Antibody substitutions at the strand face of a carbon storage regulator

The binder covers a face of the Pseudomonadaceae carbon storage regulator built mostly from beta strands, where nonpolar patches lie beside hydroxyl groups and charges of both signs.

Target: MGYLTLSRRPGEKLRLTVAPGANLDDLVRHLTTDGVTIMCGEVSGGRVRLAIHAPAELKVLRAELMEDTSTEV

Starting antibody Fv: VH: QVQLVESGGGVVQPGRSLRLSCAASGFTFSDFNMHWVRQAPGKGLEWVALIRDDGSEKYYSDSVKGRFTISRDNSKNTLYLQLKSLRPDDTAVYYCVGRHVDDGDGLIQHWGQGTLVTVSS VL: DIQMTQSPSSLSASIGDRVTITCRASRHIAVFLNWYQHKPGRAPKLLIYEASKLQAGVPSRFSGSGSGTDFTFTISSLQPEDFATYYCQQDAINNKAFGGGTKVDIK

Modelled complex:
């Protein structure tokens, strides 16, 4: 698994959710061994760049994508 | 057509000052963070300075901090670099670089052709 | 600040060879690393951003990999037009340091 990159403005959200069909035992094991890492990068134009390293059993989405179909990550 | 055109380079004596300009056209200048990058003869690329899209923050490499000042005028679509207390090791081609602030699909980045600054006795 | 250590400083290779260049960051930069090609008399050209993402219009023989502190740039089959100097650049923090460069000569 690699890094997902995106940027966020104040008030914008990320959502972590269990990927469809994920093995829950694998999820717990990967969270216990590796966890989830969120790195803050450059701040520019009122936005922060984020790099997120998470187990394949987790899906990382922009919260507006879950509530609004016009934006994707 | 996107263009960044640097000007103001030339031959100057050590200790003197120069002001470089970079004229932008073909894109929305105020959506871009702007950088200066230089390359001395026979050397690699060196990042010099950064100014945010709105001019709110400025950053410098240690090699130029205190001597160079980056600035921008968004009403004129122009980036500036004021070079003071010039040394022979400031001799380089200076590139103007724009990077879009939005992190959509792909990195939008524009480079100028460079302007030569020569600092010699 | 973050220092970038790039190796080798130069190499020679034949047309069709696989070429590998490495870059190491002094601190963790996740995937915030760019690769550039620079030919004499021209402005540098961005090839790879975010460690592995190919810039539009760049041939697929160019690729990048790695995360954290160790990064690799690869040309899968060297072409005559690939004679150039290649640079990595960290893009995680505001001080956008470049690696020292790798000059690729074609035998």
């Amino acid at each position: 698994m690699g890094y997902l990159t995106l940027s966020r403005r104040p008030g914008e959200k990320l959502r972590l959710t269990v990927a469809p069909g994920a093995n829950l035992d694998d999820l717990v094991r990967h969270l216990t061994t590796d966890g989830v890492t969120i790195m803050c990068g450059e701040v520019s134009g009122g936005r922060v760049r984020l790099a997120i390293h998470a187990p394949a059993e987790l899906k990382v989405l922009r919260a507006e994508l879950m509530e609004d179909t016009s934006t994707e990550v | 057509q996107v263009q960044l055109v640097e000007s103001g380079g030339g031959v100057v004596q050590p200790g003197r000052s120069l002001r470089l300009s970079c004229a932008a056209s073909g894109f929305t200048f105020s959506d871009f963070n702007m950088h200066w990058v230089r390359q001395a003869p026979g050397k690699g690329l060196e990042w010099v300075a950064l100014i945010r899209d709105d001019g709110s923050e400025k950053y410098y490499s240690d090699s130029v901090k205190g001597r160079f000042t980056i600035s921008r005028d968004n009403s004129k679509n122009t980036l500036y670099l004021q070079l003071k207390s010039l040394r022979p090791d400031d001799t380089a081609v200076y590139y103007c670089v724009g990077r879009h602030v939005d992190d959509g699909d792909g990195l939008i980045q524009h480079w100028g052709q460079g302007t030569l600054v020569t600092v010699s006795s | 600040d973050i220092q970038m250590t790039q190796s080798p400083s130069s190499l020679s290779a034949s047309i069709g060879d696989r070429v590998t260049i490495t870059c190491r960051a002094s601190r963790h930069i996740a995937v915030f690393l760019n690769w550039y090609q620079h030919k004499p008399g021209r402005a540098p050209k961005l090839l790879i951003y975010e460690a592995s993402k190919l810039q539009a219009g760049v041939p697929s023989r160019f690729s990048g990999s790695g995360s954290g502190t160790d990064f690799t740039f690869t040309i899968s089959s060297l072409q005559p037009e690939d004679f150039a100097t290649y640079y990595c650049q960290q893009d995680a923090i505001n001080n956008k340091a470049f690696g020292g460069g790798t000059k690729v000569d074609i035998k």

All structures and binding effects here come from computation rather than experiment. H: and L: mark the heavy and light chains, each numbered sequentially, and unprefixed residues are the target's. The incumbent is the best design so far.

(1) Against the starting design, tyrosine in place of H:Phe32 and L:Asn94, proline in place of H:Leu107 and methionine in place of L:Ala30 together lower predicted affinity. Only L:Ala30, in CDR-L1, had substantial contact, resting against Tyr3 and Met39. Methionine may crowd that spot, but the variant cannot be placed reliably.

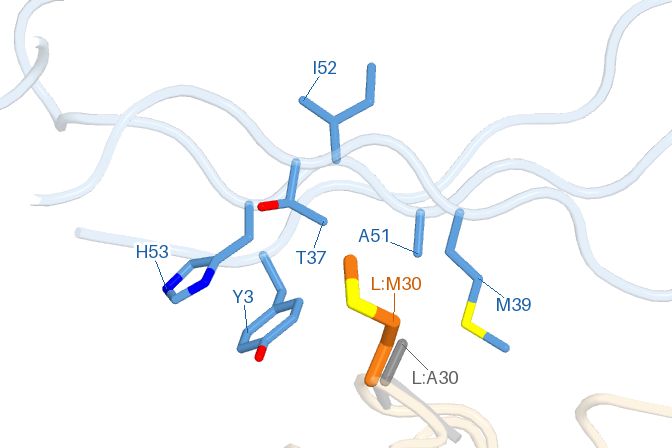
Methionine (orange) in place of L:Ala30 (gray), near target Tyr3 and Met39 (blue). Here and below, any dashes link polar atoms that lie close in one sampled model; the description keeps to bonds found in a majority of the models.

(2) With histidine in place of H:Leu50 and asparagine in place of L:Ala30, predicted affinity is much lower. H:Leu50 only grazed Glu42, while asparagine brings a polar amide to the largely nonpolar Tyr3/Met39 patch. That mismatch is plausible, though the pose is uncertain.

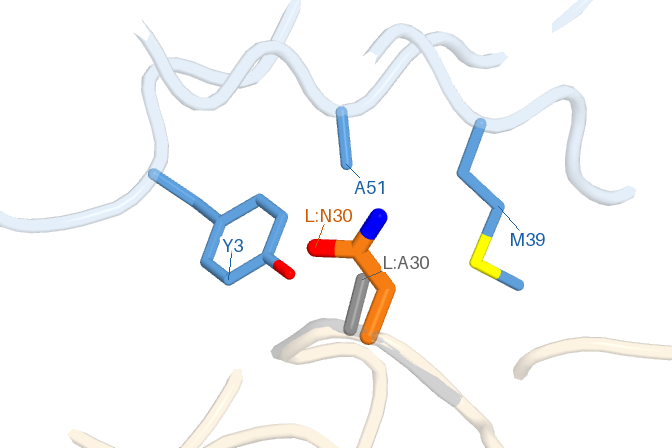
Asparagine in place of L:Ala30, overlaid on the earlier pose near Tyr3, Met39 and Ala51.

(3) Phenylalanine in place of H:Arg52, lysine in place of H:Arg99 and L:Asn94, and glutamate in place of L:Ile29 get a strongly detrimental prediction. No dependable pose emerges. Phenylalanine cannot reproduce the salt bridge to Glu42 or the hydrogen bond to the Val43 backbone that H:Arg52 made from CDR-H2, but the blame may be shared.

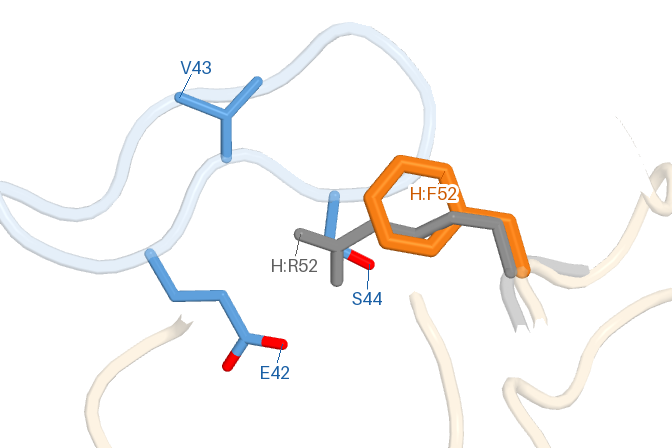
Phenylalanine in place of H:Arg52, overlaid on the earlier pose near Glu42, Val43 and Ser44.

(4) Relative to the incumbent, isoleucine in place of H:Leu50 and H:Val101, glutamate in place of H:Asp103 and aspartate in place of H:Gly104 raise predicted affinity. The isoleucines remain peripheral, but two previously idle CDR-H3 positions engage. H:Glu103 forms a salt bridge with Arg49, and H:Asp104 pairs with Arg62 and hydrogen-bonds to Ser7. Matching acids to arginines probably explains the gain, and all four substitutions carry forward.

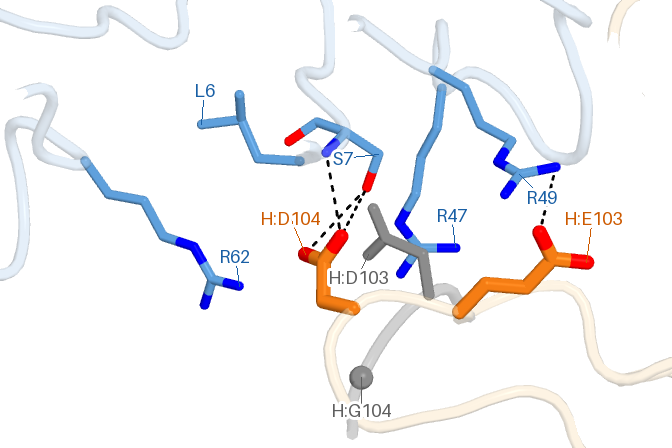
Aspartate in place of H:Gly104 and glutamate in place of H:Asp103, with Ser7, Arg49 and Arg62.

(5) For leucine in place of H:Arg52, asparagine in place of L:Phe32, serine in place of L:Glu50 and methionine in place of L:Lys96, modelled affinity is far lower. These remove the charged partners of Glu42, an acid that gripped Thr5 and Arg49, and a ring lying across Thr5, Met39, Arg49 and Ala51. The pose becomes unreliable, and the losses cannot be separated.

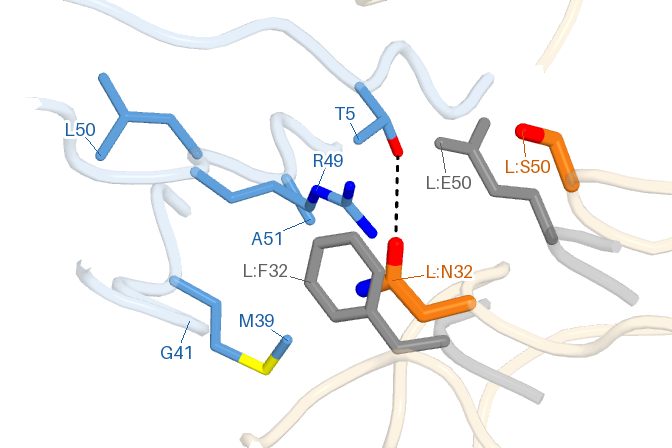
Asparagine in place of L:Phe32 and serine in place of L:Glu50, with Thr5, Met39, Arg49 and Ala51.

(6) Isoleucine in place of H:Asn33 and L:Val31, alanine in place of H:Ile101 and aspartate in place of L:Lys53 are predicted to be detrimental. L:Ile31 reaches Thr5 as well as Tyr3, but the H:Asn33 hydrogen bond to Ser44 goes, as does that from H:Arg52 to Val43. The extra packing apparently fails to compensate.

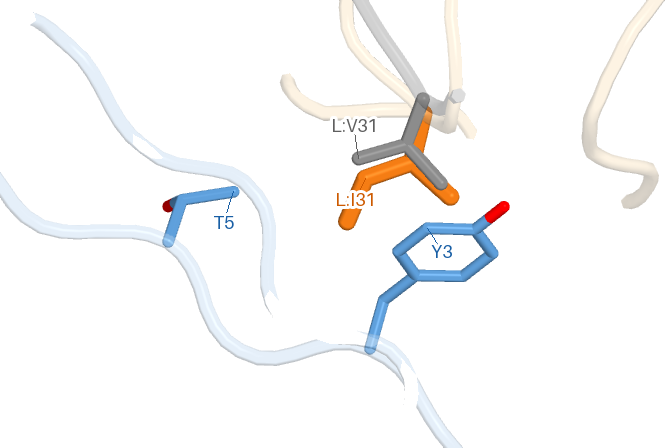
Isoleucine in place of L:Val31, beside Tyr3 and Thr5.

(7) Aspartate in place of H:Ile101, serine in place of H:Asp104, tyrosine in place of L:Ala30 and asparagine in place of L:Ala92 sharply lower predicted affinity. Serine gives up the charge that paired with Arg62, and tyrosine adds bulk against Tyr3 and Met39. Either could matter, but there is no trustworthy pose to check.

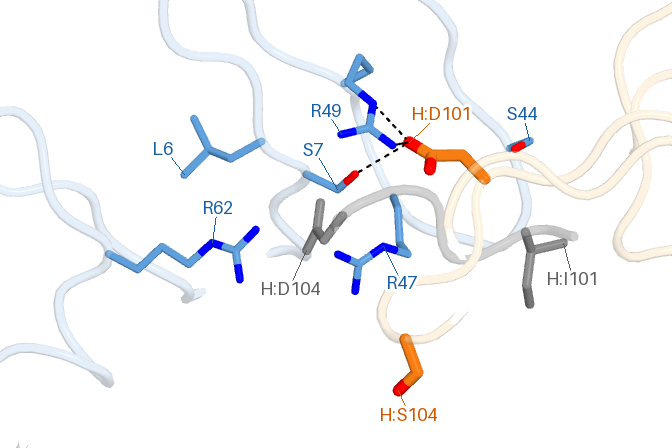
Aspartate in place of H:Ile101 and serine in place of H:Asp104, with Ser7, Arg47 and Arg62.

(8) With asparagine in place of L:Ala30 and glycine in place of L:Asp91, computed affinity is far below the incumbent's. Removing the acid near Glu42 should ease repulsion, yet the binding geometry becomes uncertain. Asparagine is shared with variant 2 and is the natural suspect, although glycine could also loosen CDR-L3.

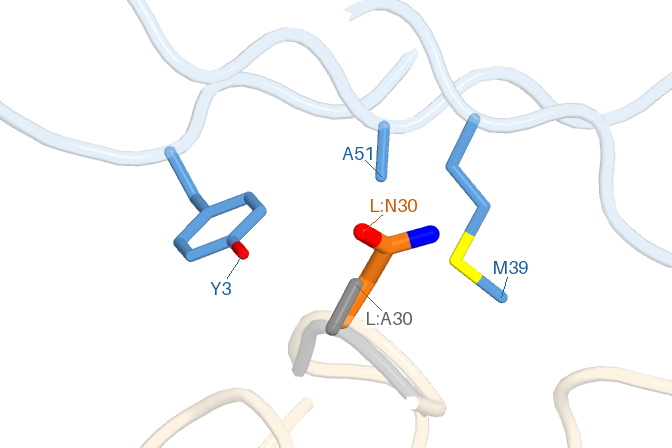
Asparagine in place of L:Ala30, superposed on the earlier pose beside Tyr3, Met39 and Ala51.

(9) The prediction for methionine in place of H:Arg52, serine in place of H:Arg99, tyrosine in place of L:Glu50 and arginine in place of L:Ala92 is unfavorable. H:Met52 still touches Ser44 and L:Tyr50 still touches Thr5, but the salt bridges and hydrogen bonds from both positions vanish. L:Arg92 keeps the backbone bond to Glu42. Packing seems a poor trade for those polar contacts.

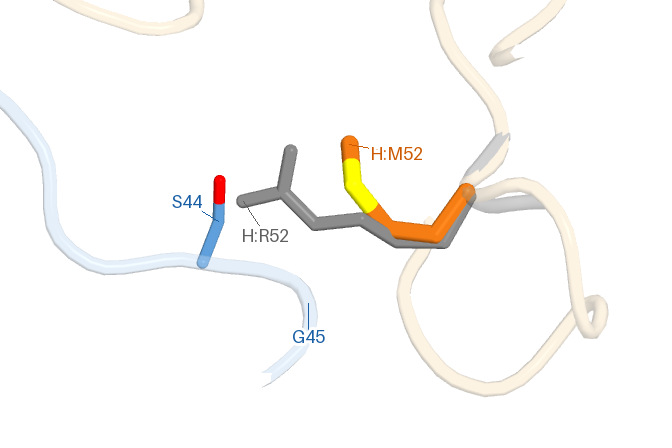
Methionine in place of H:Arg52 near Ser44 and Gly45, with the old binder overlaid on the new pose.

(10) Serine in place of H:Arg52, aspartate in place of H:Glu103, glutamate in place of H:Asp104 and tyrosine in place of L:His28 raise predicted affinity. The acids keep their arginine partners, and hydrogen bonding to Ser7 passes to H:Asp103. L:Tyr28 preserves the bond to Tyr3 while adding ring contact with Tyr3 and Met39. That may help offset H:Ser52 losing touch with the target, and the whole set is kept.

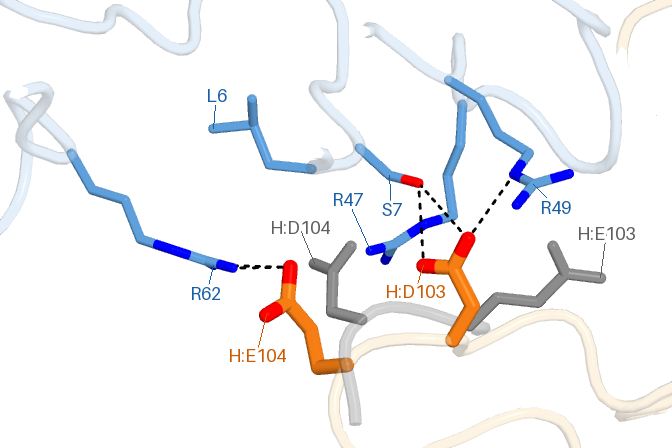
Glutamate in place of H:Asp104 and aspartate in place of H:Glu103, with Ser7, Arg49 and Arg62.

(11) With glutamate in place of H:Gly106 alone, modelled affinity is higher. Neither residue makes lasting target contact, but the pose shifts. H:Asn33 gains a hydrogen bond to Glu42, H:Asp53 bonds to the Gly45 backbone and H:Ile101 settles against Arg49. H:Arg99 escapes repulsion from Arg49, while H:Asp103 leaves Ser7 and Arg49. The benefit looks indirect, perhaps through reshaping CDR-H3, and this becomes the incumbent.

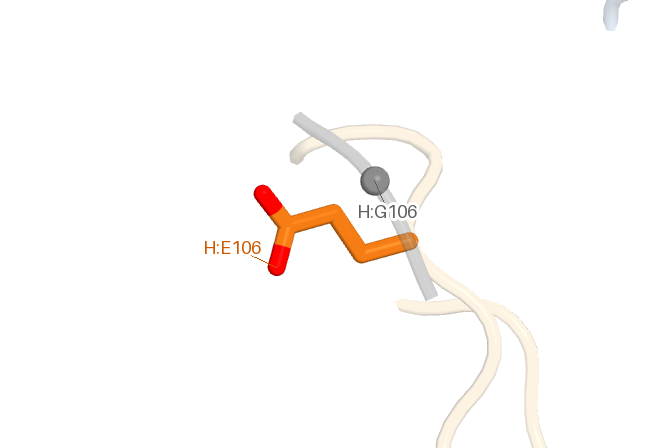
Glutamate in place of H:Gly106, with no target residue near enough to draw.

(12) Arginine in place of H:Ser52 and glutamate in place of H:Asp103, both reversions, are predicted to be beneficial. In the shifted pose, H:Arg52 lies against Val43 and hydrogen-bonds to its backbone. H:Asp103 had been pairing with Arg9 and Arg47, whereas glutamate keeps only Arg9. The restored arginine is thus the likelier contributor, and both are retained.

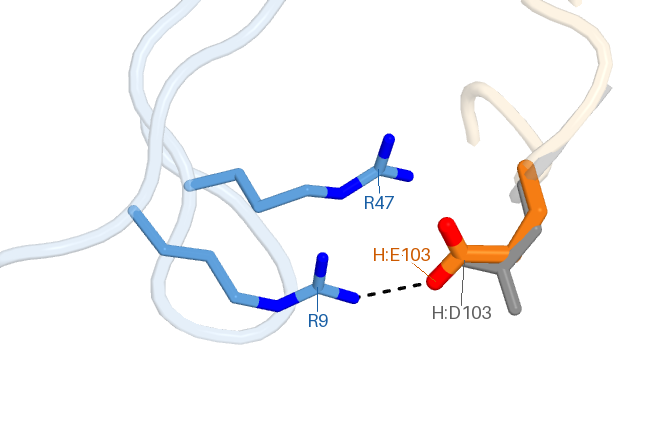
Glutamate in place of H:Asp103, with Arg9 and Arg47.

(13) Tryptophan in place of L:Glu50 greatly lowers predicted affinity. This CDR-L2 acid hydrogen-bonded to Thr5 and formed a salt bridge with Arg49, whereas the indole merely leans on Arg49. The bonds from L:Lys53 to Thr5 and H:Arg52 to Val43 also disappear, and new CDR-H3 contacts do not rescue it. As a lone substitution, this is good evidence that the site suits a carboxylate better than a bulky ring.

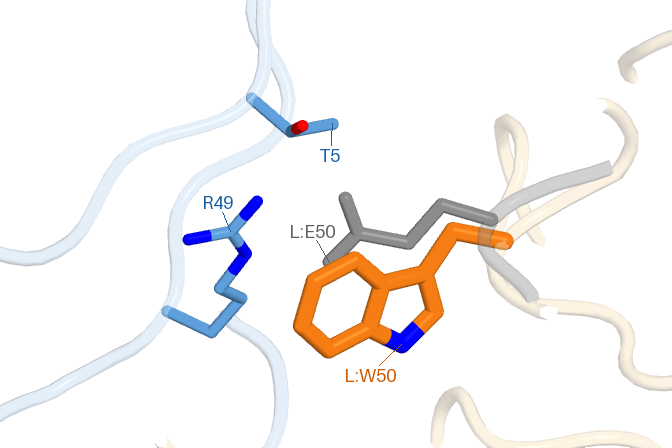
Tryptophan in place of L:Glu50, with Thr5 and Arg49.

(14) For histidine in place of H:Arg52, asparagine in place of H:Asp102, tyrosine in place of L:Asp91 and leucine in place of L:Ala92, computed affinity is lower. L:Leu92 reaches Met39 and the H:Asn102 backbone bonds to Arg47. However, H:His52 only brushes Val43, L:Ala30 loses Met39, and L:Lys96 loses its salt bridge to Glu42. These losses seem to outweigh both the gains and the removal of an acid near Glu42.

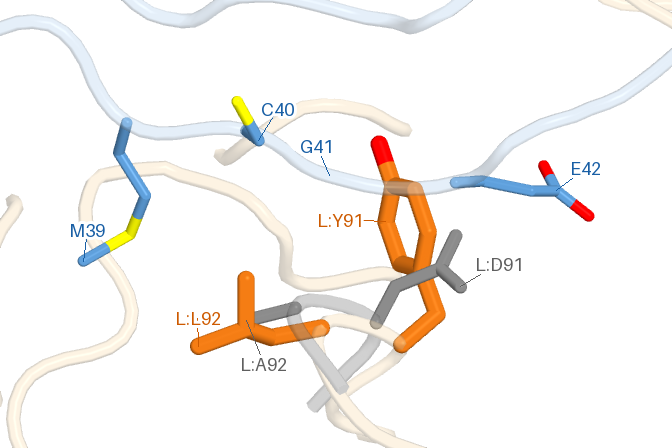
Leucine in place of L:Ala92 and tyrosine in place of L:Asp91, with Met39 and Glu42.

(15) Phenylalanine in place of H:Asn33, arginine in place of L:Tyr28, tyrosine in place of L:Ala30 and aspartate in place of L:Val31 draw a strongly unfavorable prediction. Phenylalanine cannot supply the amide's hydrogen bonds to Glu42 and Val43, and the residues around Tyr3 gain charge or bulk. With no credible pose, the cause stays open.

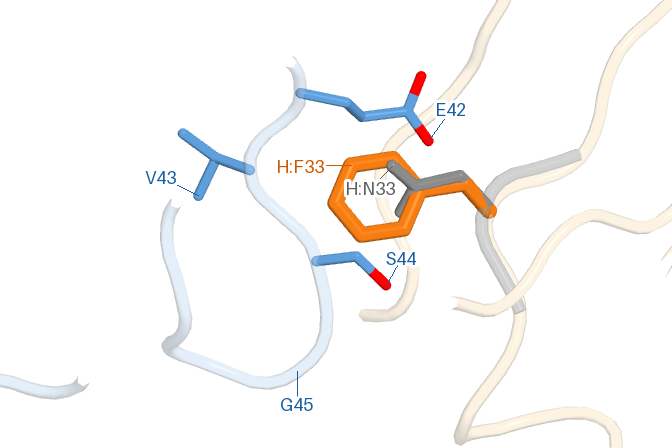
Phenylalanine in place of H:Asn33, overlaid on the earlier pose near Glu42, Val43 and Ser44.

(16) Tyrosine in place of H:Asp53 and serine in place of L:Ala92 lower predicted affinity. L:Ser92 stays marginal, while the tyrosine spreads over Val43 through Gly46 and bonds to the backbone of Gly46 rather than Gly45. H:Arg52 loses its Val43 bond, but other contacts appear, so the contacts alone do not explain the decline.

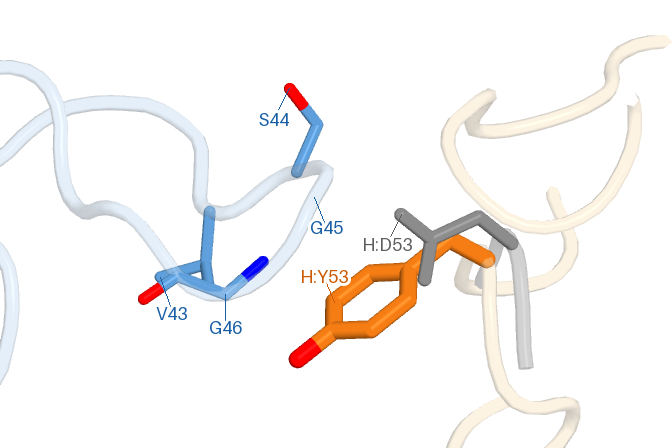
Tyrosine in place of H:Asp53, with Val43, Ser44, Gly45 and Gly46.

(17) With isoleucine in place of H:Asp53 and L:Glu50, arginine in place of H:His100 and phenylalanine in place of L:Tyr28, modelled affinity is far lower. Hydrogen bonds to Gly45, Tyr3 and Thr5 disappear, and Arg49 loses its pairing with L:Glu50 and H:Asp105. Much of the packing survives, again suggesting that the polar groups matter.

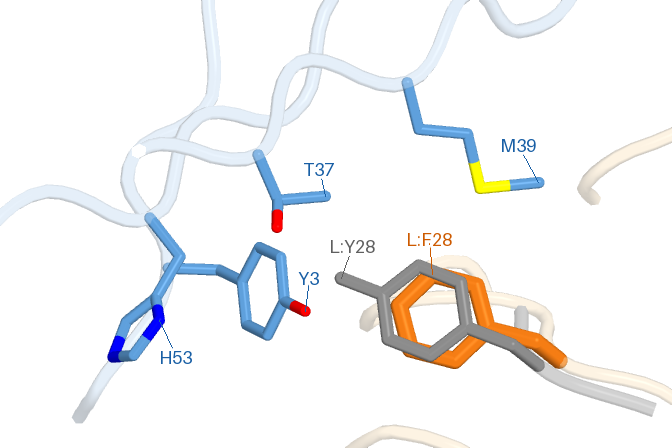
Phenylalanine in place of L:Tyr28, with Tyr3, Thr37 and Met39.

Variant 12 is the best overall, with a confidently modelled interface and much higher predicted affinity than the start. It differs from the start by H:Ile50, H:Ile101, H:Glu103, H:Glu104, H:Glu106 and L:Tyr28.

Final sequence: VH: QVQLVESGGGVVQPGRSLRLSCAASGFTFSDFNMHWVRQAPGKGLEWVAIIRDDGSEKYYSDSVKGRFTISRDNSKNTLYLQLKSLRPDDTAVYYCVGRHIDEEDELIQHWGQGTLVTVSS VL: DIQMTQSPSSLSASIGDRVTITCRASRYIAVFLNWYQHKPGRAPKLLIYEASKLQAGVPSRFSGSGSGTDFTFTISSLQPEDFATYYCQQDAINNKAFGGGTKVDIK

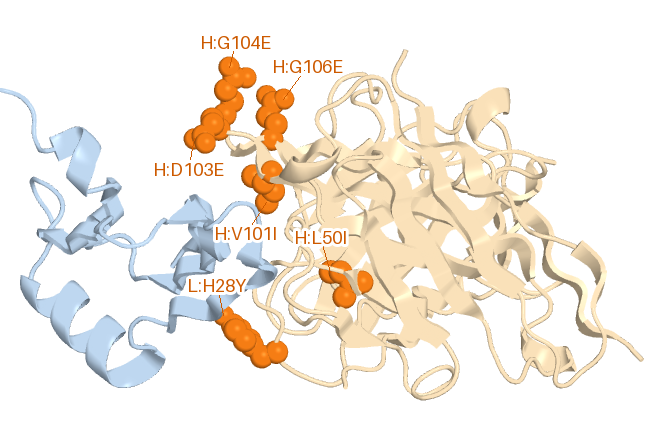
The final complex, with the target pale blue, the binder pale orange and side chains that differ from the start as orange spheres.

The predictions favor a binder that covers Tyr3 and Met39 with a hydrogen-bonding aromatic at L:28, compact nonpolar residues at L:30 and L:31, and phenylalanine at L:32. They favor acids facing the target's arginines: L:Glu50 for Arg49 and Thr5, H:Asp105 for Arg49 and H:Glu103 for Arg9. Glutamate at H:106 helps without direct contact. Glu42 is met by the positive charges of H:Arg99 and L:Lys96, and the stretch from Glu42 to Gly45 by hydrogen bonds from H:Asn33, H:Arg52 and H:Asp53.

The clearest thing to avoid is tryptophan in place of L:Glu50. Other uncharged residues there, larger residues at L:30, and trades of hydrogen bonds for hydrophobic bulk also fare poorly in the predictions, though that evidence comes from combined substitutions.